Side-chain replacements in a minibinder against an archease domain

The target is a bacterial archease domain-containing protein.

Target sequence: MTIKKPRYELLDHTADMGMAVNSSGLQELFKQAAAAMLDIILENPPKGKGRKIRVSLEGADLTDLMVRWLGEILYMLQGDGLVVTDIEFEHLTSVSLRAVAQTVPFKPGIHIIRHEIKAVTYHQSLVSQDGTGWKTKIIFDM

Starting binder sequence: DEARRIRRALVELKDLVYNPIIDRYRDRLRALKASGSPEDREAYEALRKEKRAFMQGYYAFVAAVREAIQ

Backbone model:
Amino acid sequence: MTIKKPRYELLDHTADMGMAVNSSGLQELFKQAAAAMLDIILENPPKGKGRKIRVSLEGADLTDLMVRWLGEILYMLQGDGLVVTDIEFEHLTSVSLRAVAQTVPFKPGIHIIRHEIKAVTYHQSLVSQDGTGWKTKIIFDM
Amino acid sequence: DEARRIRRALVELKDLVYNPIIDRYRDRLRALKASGSPEDREAYEALRKEKRAFMQGYYAFVAAVREAIQ
């Protein structure tokens, strides 16, 4: 497995579910957020190498970029039937990213869906930095 | 080209049919969890298993369609 079990806090609301992720670096934050979202969706997220997909995104700020980033990971699963298993960033700034994602085909009966996420939302979503590192809070539409 | 159209149709199926059904499961599950009674706890677990089976069947169907159009 190239992405380790993510460390995240599940945010449990009466209407919404979300996650909080902390990391020491910005690239690690984006990797951990993707892994955390997939861990929420899947009971046993797959691992291993497979088809490489290039991701190129722009955003107005880091929060917008994170929401778009997670949205792209989600679309690979829901639209293309591909589960991201590893991520390597070529470039990541406050407003743009370029990454290569390793993916494997989603196999029903093997890869078990735990929660259905309809969308990654901007509602109360945030990326911030303080003296101890990077943080993100993301609220999902479920 | 035909395969591309079918993949787009799968996205529309998810948005127009599957997601509304999942929304109904979510709302029913929330109501049962808020109750707290032993009867509603049992119903909650049964409904959660039903939702899981429905979700798994949907994704199996989508995977089969993707396989067929390769």

All structures here are computed, and every effect on binding is a prediction drawn from them rather than a measurement.

The first design, K14Q/N19E/R30I, has reduced predicted binding relative to the starting binder. It removes positive charge from helix 1 and adds an acid. Neither sequence docks reliably, so contacts cannot explain the difference, and the starting binder remains the current lead.

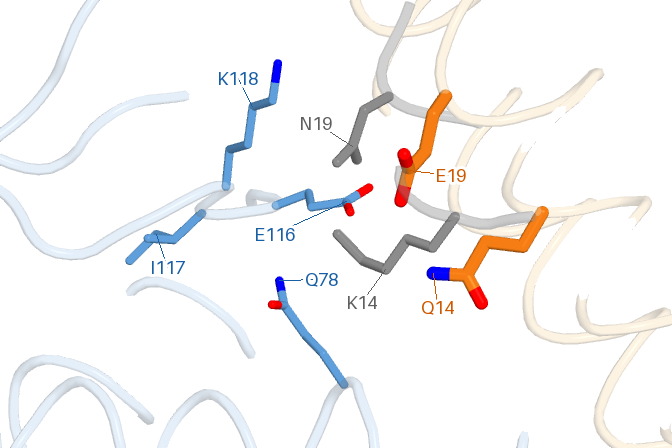
K14Q and N19E are shown with target Gln78, Glu116 and Lys118, with old side chains in gray, new ones in orange and target residues in blue. Each close-up shows one of several predicted models, with close polar atoms joined by dashes; the discussion ignores those that don't recur across predictions.

With K14S/R30F/R52K, predicted binding is reduced. Helix 1 trades basic residues for a small polar one and an aromatic one, while position 52 in helix 2 stays positive. The binder's placement is still uncertain.

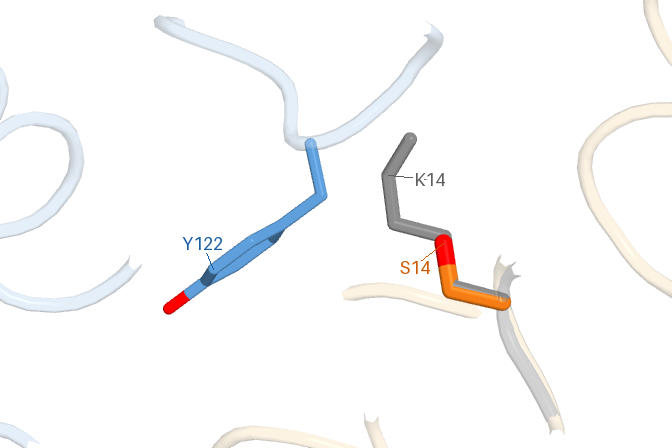
K14S is shown with target Tyr122, with the old binder superimposed on the new pose.

V11I/K33E/A60I reduces predicted binding. It enlarges a nonpolar side chain in each helix and reverses the charge at position 33, without producing a dependable model of the complex.

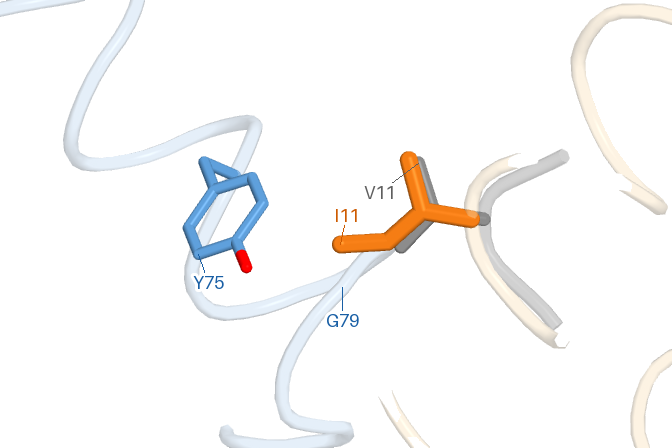
V11I is shown with target Tyr75 and Gly79.

For Y18A/A60L, predicted binding is reduced. Helix 1 loses an aromatic ring and helix 2 gains aliphatic bulk, but the docking is too doubtful to assign a cause.

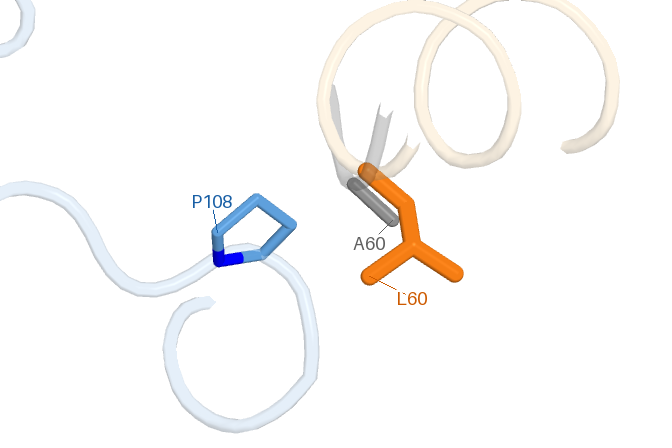
A60L is shown with target Pro108.

R52L/R66E lowers predicted binding. Helix 2 becomes more negative as its arginines give way to leucine and glutamate, and again no clear interface emerges. None of the replacements so far is kept.

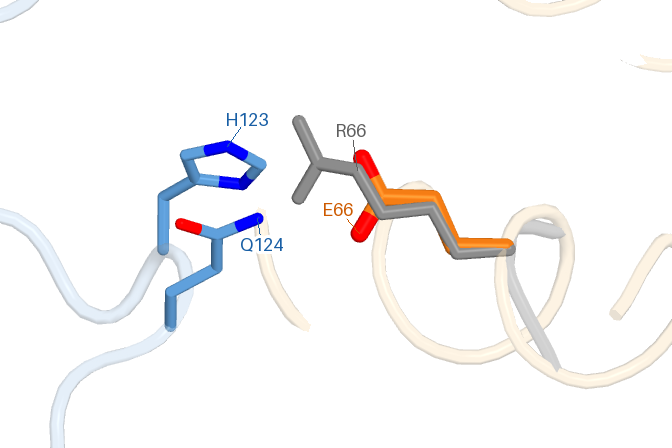
R66E is shown with target His123 and Gln124, with the old binder superimposed on the new pose.

With I22R/Q56N, predicted binding is greatly improved, and the binder settles into a defined position. Arg22 in helix 1 lies against target Glu116 and Lys118, forming a salt bridge with the glutamate despite the lysine's nearby positive charge. Asn56 in helix 2 rests on target Ile113 and hydrogen bonds to its backbone.

Arginine offers a charge pairing that isoleucine cannot. Asparagine has the same amide as glutamine on a shorter, less flexible chain, which may suit a close approach to the target backbone. Either replacement or both could account for the gain, and both enter the new lead.

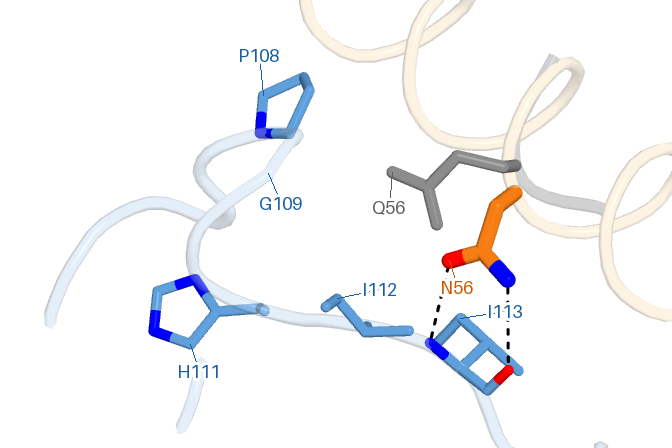
Q56N is shown with target Pro108 and His111 to Ile113.

K14M/N56L/A63M sharply reduces predicted binding, and the defined placement is lost. In the current lead, binder Lys14 only grazes target Gln78, but Asn56 bonds to the target backbone and Ala63 fits against target Pro108. Leucine's side chain cannot make that hydrogen bond, and methionine may crowd the proline. These are plausible causes that this design cannot separate.

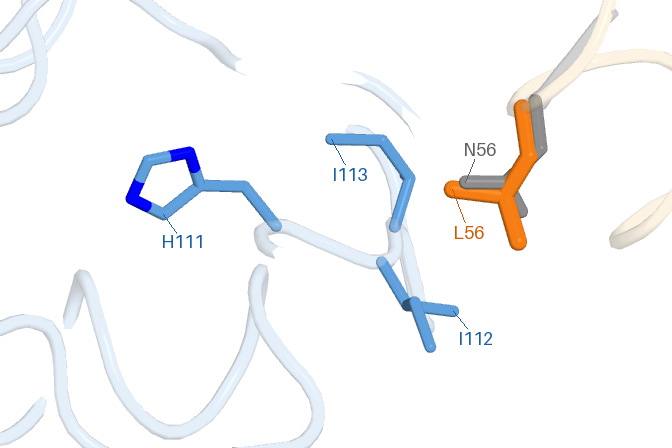
N56L is shown with target His111, Ile112 and Ile113, with the variant superimposed on the earlier design's pose.

Predicted binding is reduced by D23A/R52Y/R66H. Alanine removes the salt bridge from binder Asp23 to target Lys118. Tyr52 gives up the arginine's salt bridge to target Glu43 for marginal contact. His66 still touches target Asp80 and bonds to the backbone of Gly79, but the bond to the Gln78 backbone is gone.

Binder Arg22 also loses its pairing with target Glu116. New contacts, including binder Tyr59 against target Leu77 and binder Ala63 against target Phe106, apparently do not make up for the lost polar interactions.

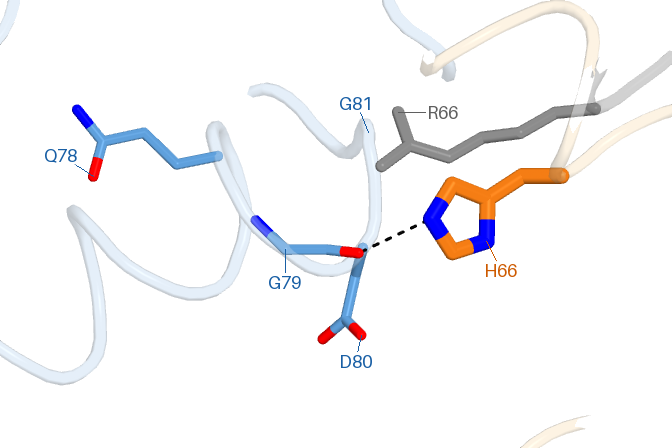
R66H is shown with target Gln78, Gly79, Asp80 and Gly81.

K14Y/A34R/N56Q brings a large reduction in predicted binding, and the docking becomes uncertain. In the current lead, binder positions 14 and 34 make little or no target contact, whereas Asn56 engages target Ile113. The return to the longer glutamine is therefore the likeliest cause, although effects of the new tyrosine and arginine cannot be excluded.

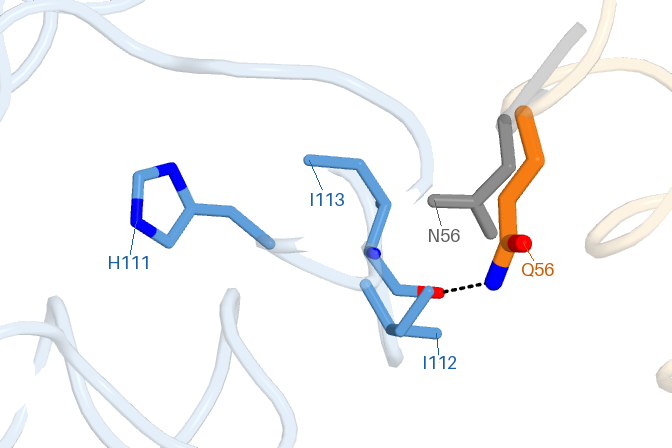
N56Q is shown with target His111, Ile112 and Ile113.

For Y59M/A63T, predicted binding is strongly reduced. Binder Tyr59 in helix 2 spans target Phe106, Ile113 and Glu116 and hydrogen bonds to the glutamate. Methionine, with neither ring nor hydroxyl, retains only the Phe106 contact. Thr63 touches target Pro108 as alanine does, while the salt bridge between binder Asp23 and target Lys118 disappears. The contacts point mainly to the missing tyrosine, though it is not tested alone.

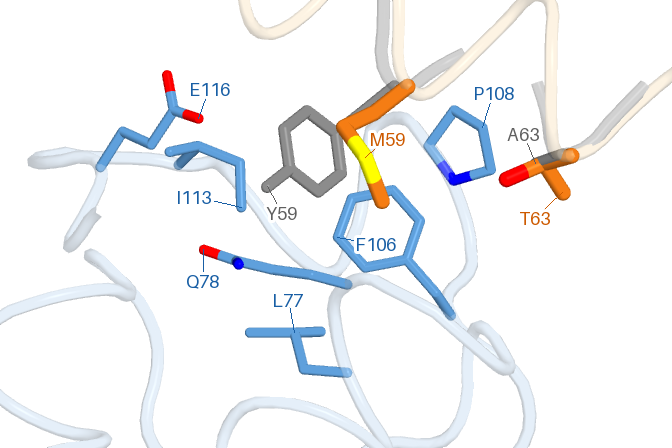
Y59M and A63T are shown with target Phe106, Pro108, Ile113 and Glu116.

K14R/K51Y/M55V improves predicted binding. Binder Arg14 brushes target Tyr75, Gln78 and Gly79, much as the lysine brushes Gln78. In helix 2, Tyr51 comes into light contact with target Glu116, and Val55 preserves methionine's contact with target Ile113.

Binder Tyr59 now also lies against target Leu77, while binder Tyr18 loses its packing against target Glu116. The compact valine may let the helix seat more closely, but these modest shifts do not single out a cause. All three replacements join the current lead.

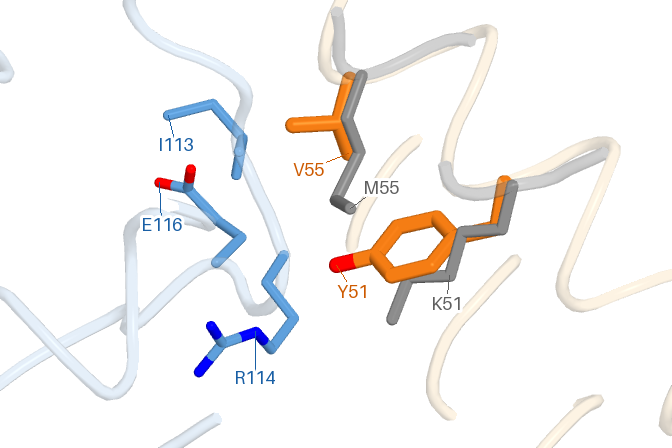
M55V and K51Y are shown with target Ile113, Arg114 and Glu116.

With R41K/R52I/V62A, all in helix 2, predicted binding is improved. Positions 41 and 62 have no lasting target contact before or after. Ile52 gives up the salt bridge to target Glu43 and sits lightly beside target Ile113, Arg114 and His115.

The gains appear elsewhere. Binder Arg30 forms salt bridges with target Asp16 and Asp141, and binder Arg48 bonds to the backbone of target Arg114. Releasing Glu43 may permit a better fit, yet earlier designs with leucine or tyrosine at position 52 fare worse, so removing this arginine is no general remedy. The three replacements are carried forward together.

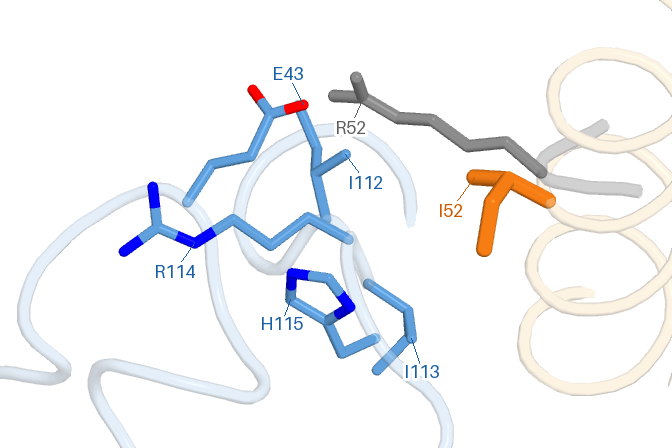
R52I is shown with target Glu43, Ile113, Arg114 and His115.

N19K/R30K/A31E leaves predicted binding essentially unchanged. Binder positions 19 and 31 stay clear of the target. Lys30 keeps the salt bridge to target Asp141 but not the one to Asp16, and binder Arg22 no longer rests on target Lys118. These losses seem tolerable, and the current lead stands.

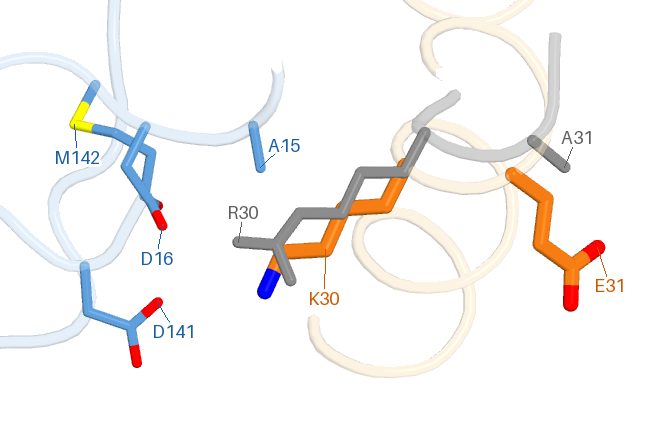
R30K and A31E are shown with target Asp16 and Asp141.

Predicted binding is about the same for E2L/L16N/R30K. Binder positions 2 and 16 lie outside the interface. Here Lys30 pairs with both target Asp16 and Asp141, as arginine does, while binder Arg22 loses its salt bridge to target Glu116 at no evident cost.

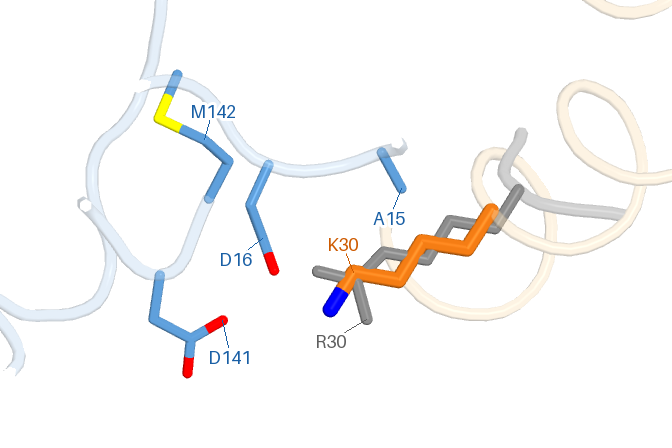
R30K is shown with target Ala15, Asp16, Asp141 and Met142.

L16N/R30K makes no appreciable difference to predicted binding. Lys30 again reaches both target aspartates, and binder Arg22 loses its packing against target Lys118. This design differs from the previous one only at position 2, which suggests that glutamate and leucine serve about equally there.

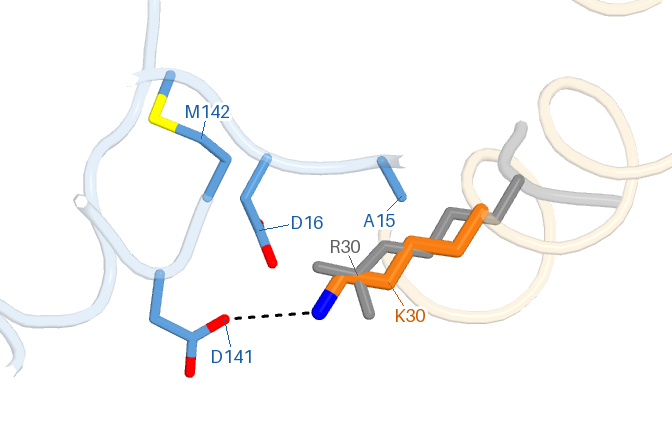
R30K is shown with target Asp16, Asp141 and their neighbors.

With R30K/S37T/A43R, predicted binding is effectively unchanged. Binder Thr37, in the connecting loop, and Arg43, in helix 2, stay off the target like the residues they replace. This time Lys30 makes no steady contact either, so the salt bridges at position 30 appear dispensable. None of the R30K designs is adopted.

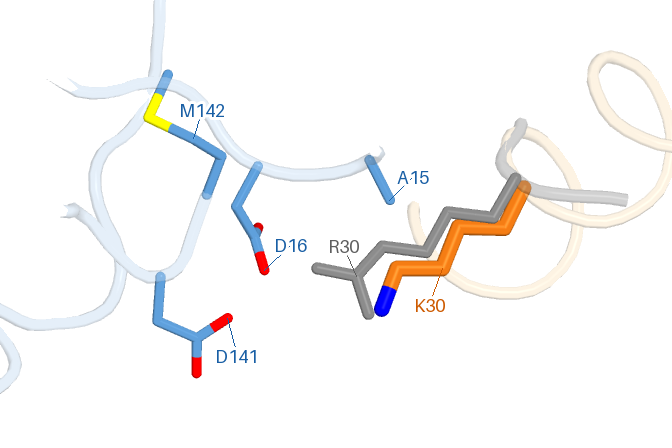
R30K is shown with target residues Ala15, Asp16, Asp141 and Met142.

N56Q/Y59F greatly reduces predicted binding. Gln56 hydrogen bonds to the backbone of target His111 and Ile113, but lacks asparagine's packing against Ile113. Phe59 keeps the ring contacts with target Leu77, Phe106 and Ile113 and adds Gln78, yet without a hydroxyl it loses both the hydrogen bond and the contact with Glu116.

Each replacement is chemically conservative, and their shares of the loss are unknown. The result suggests that preserving an amide and an aromatic ring is not enough when this loop calls for a particular reach and a well-placed hydroxyl.

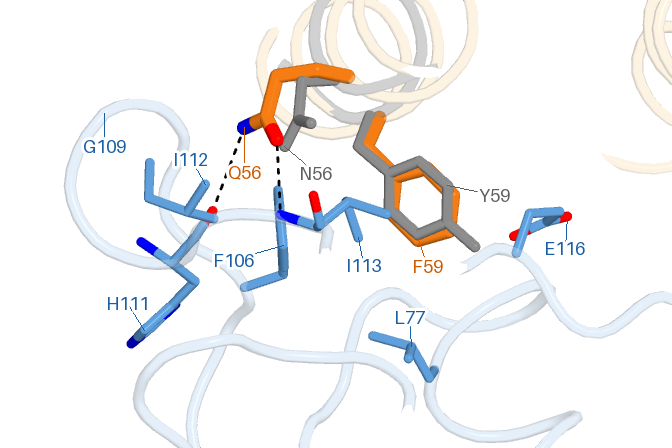
Y59F and N56Q are shown with target Leu77, Phe106, His111, Ile113 and Glu116.

For R30M/Y59K/R66L, predicted binding falls steeply, and the binder can no longer be placed reliably. Lysine puts a flexible, charged chain where Tyr59 covers a largely nonpolar patch. Leucine cannot reproduce the hydrogen bonds from Arg66 to the backbone of target Gly79 and Asp80. Methionine removes the charge at position 30, but since those salt bridges appear dispensable, the helix 2 replacements are the more likely causes.

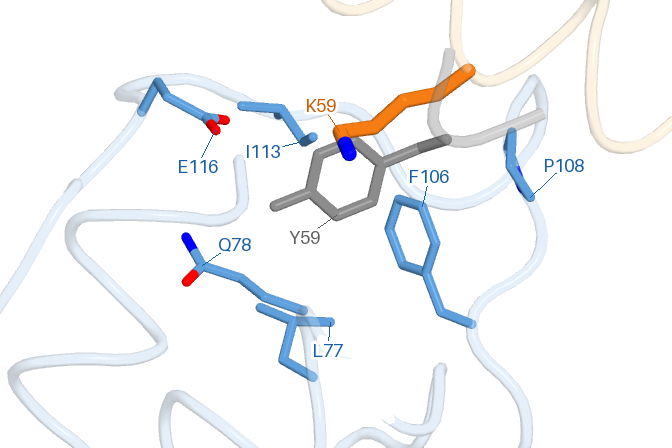
Y59K is shown with target Leu77, Phe106, Ile113 and Glu116.

Predicted binding is greatly reduced by R26W/I52R/R66H. In the current lead, Arg26 of helix 1 pairs with target Asp141 and bonds to the backbone of Met142, despite lying near the positive Lys118. Tryptophan still touches target Met142 and bonds to the Ala15 backbone, but cannot form the salt bridge. His66 keeps contact with target Asp80 without arginine's backbone hydrogen bonds.

Arg52 regains target Glu43, while the links from binder Arg30 to target Asp141 and from binder Arg48 to target Arg114 vanish, reversing gains that came with R41K/R52I/V62A. Binder Val55 leaves target Glu116, though Tyr18 and Tyr51 gain contacts there. The loss probably reflects several weakened attachments at once.

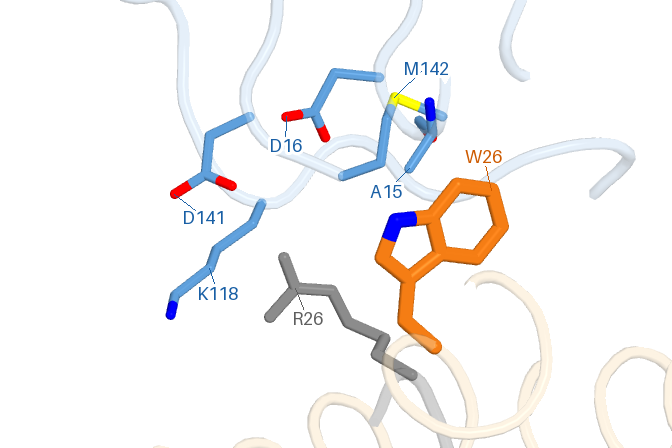
R26W is shown with target Ala15, Lys118, Asp141 and Met142.

The best design overall is the current lead, K14R/I22R/R41K/K51Y/R52I/M55V/Q56N/V62A. Its predicted binding is far better than that of the starting binder, and its interface is modeled with confidence.

Final binder sequence: DEARRIRRALVELRDLVYNPIRDRYRDRLRALKASGSPEDKEAYEALRKEYIAFVNGYYAFAAAVREAIQ

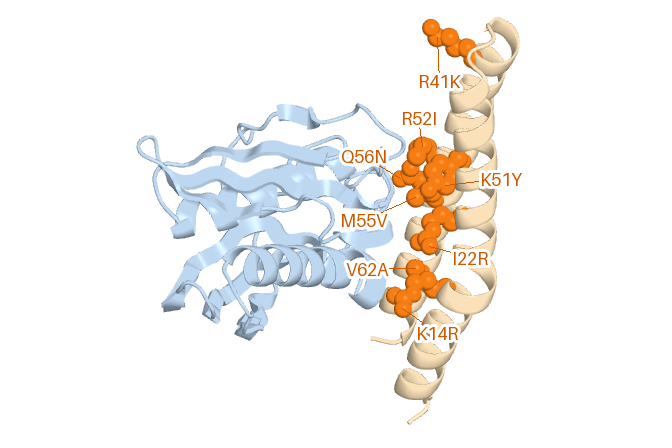
The whole final complex is shown with the target in pale blue, the binder in pale orange and the side chains that differ from the start as orange spheres.

The predictions favor a binder whose helix 2 fits closely against the target loop from Phe106 to Glu116. Position 56 suits a short amide that both rests on target Ile113 and bonds to its backbone. Position 59 suits tyrosine, with its ring against target Leu77, Phe106 and Ile113 and its hydroxyl toward Glu116. Compact nonpolar residues surround them, with Val55 on target Ile113 and Glu116, and Ala60 and Ala63 on target Pro108. On either side, binder Arg48 hydrogen bonds to target Arg114 and His115, and binder Arg66 to the backbone of target Gly79 and Asp80.

On helix 1, the predictions favor polar and charged partners: Tyr18 and Arg22 for target Glu116, Asp23 for target Lys118, and Arg26 for target Asp141 and Met142. Position 30, facing target Asp16 and Asp141, accepts arginine or lysine. The models argue against replacing Asn56, Tyr59 or Arg66, even with similar residues, and more tentatively against removing the charge at 23 or 26 or enlarging the alanines beside Pro108. Because the replacements come in groups, these preferences are inferences about sets of changes rather than established effects of single residues.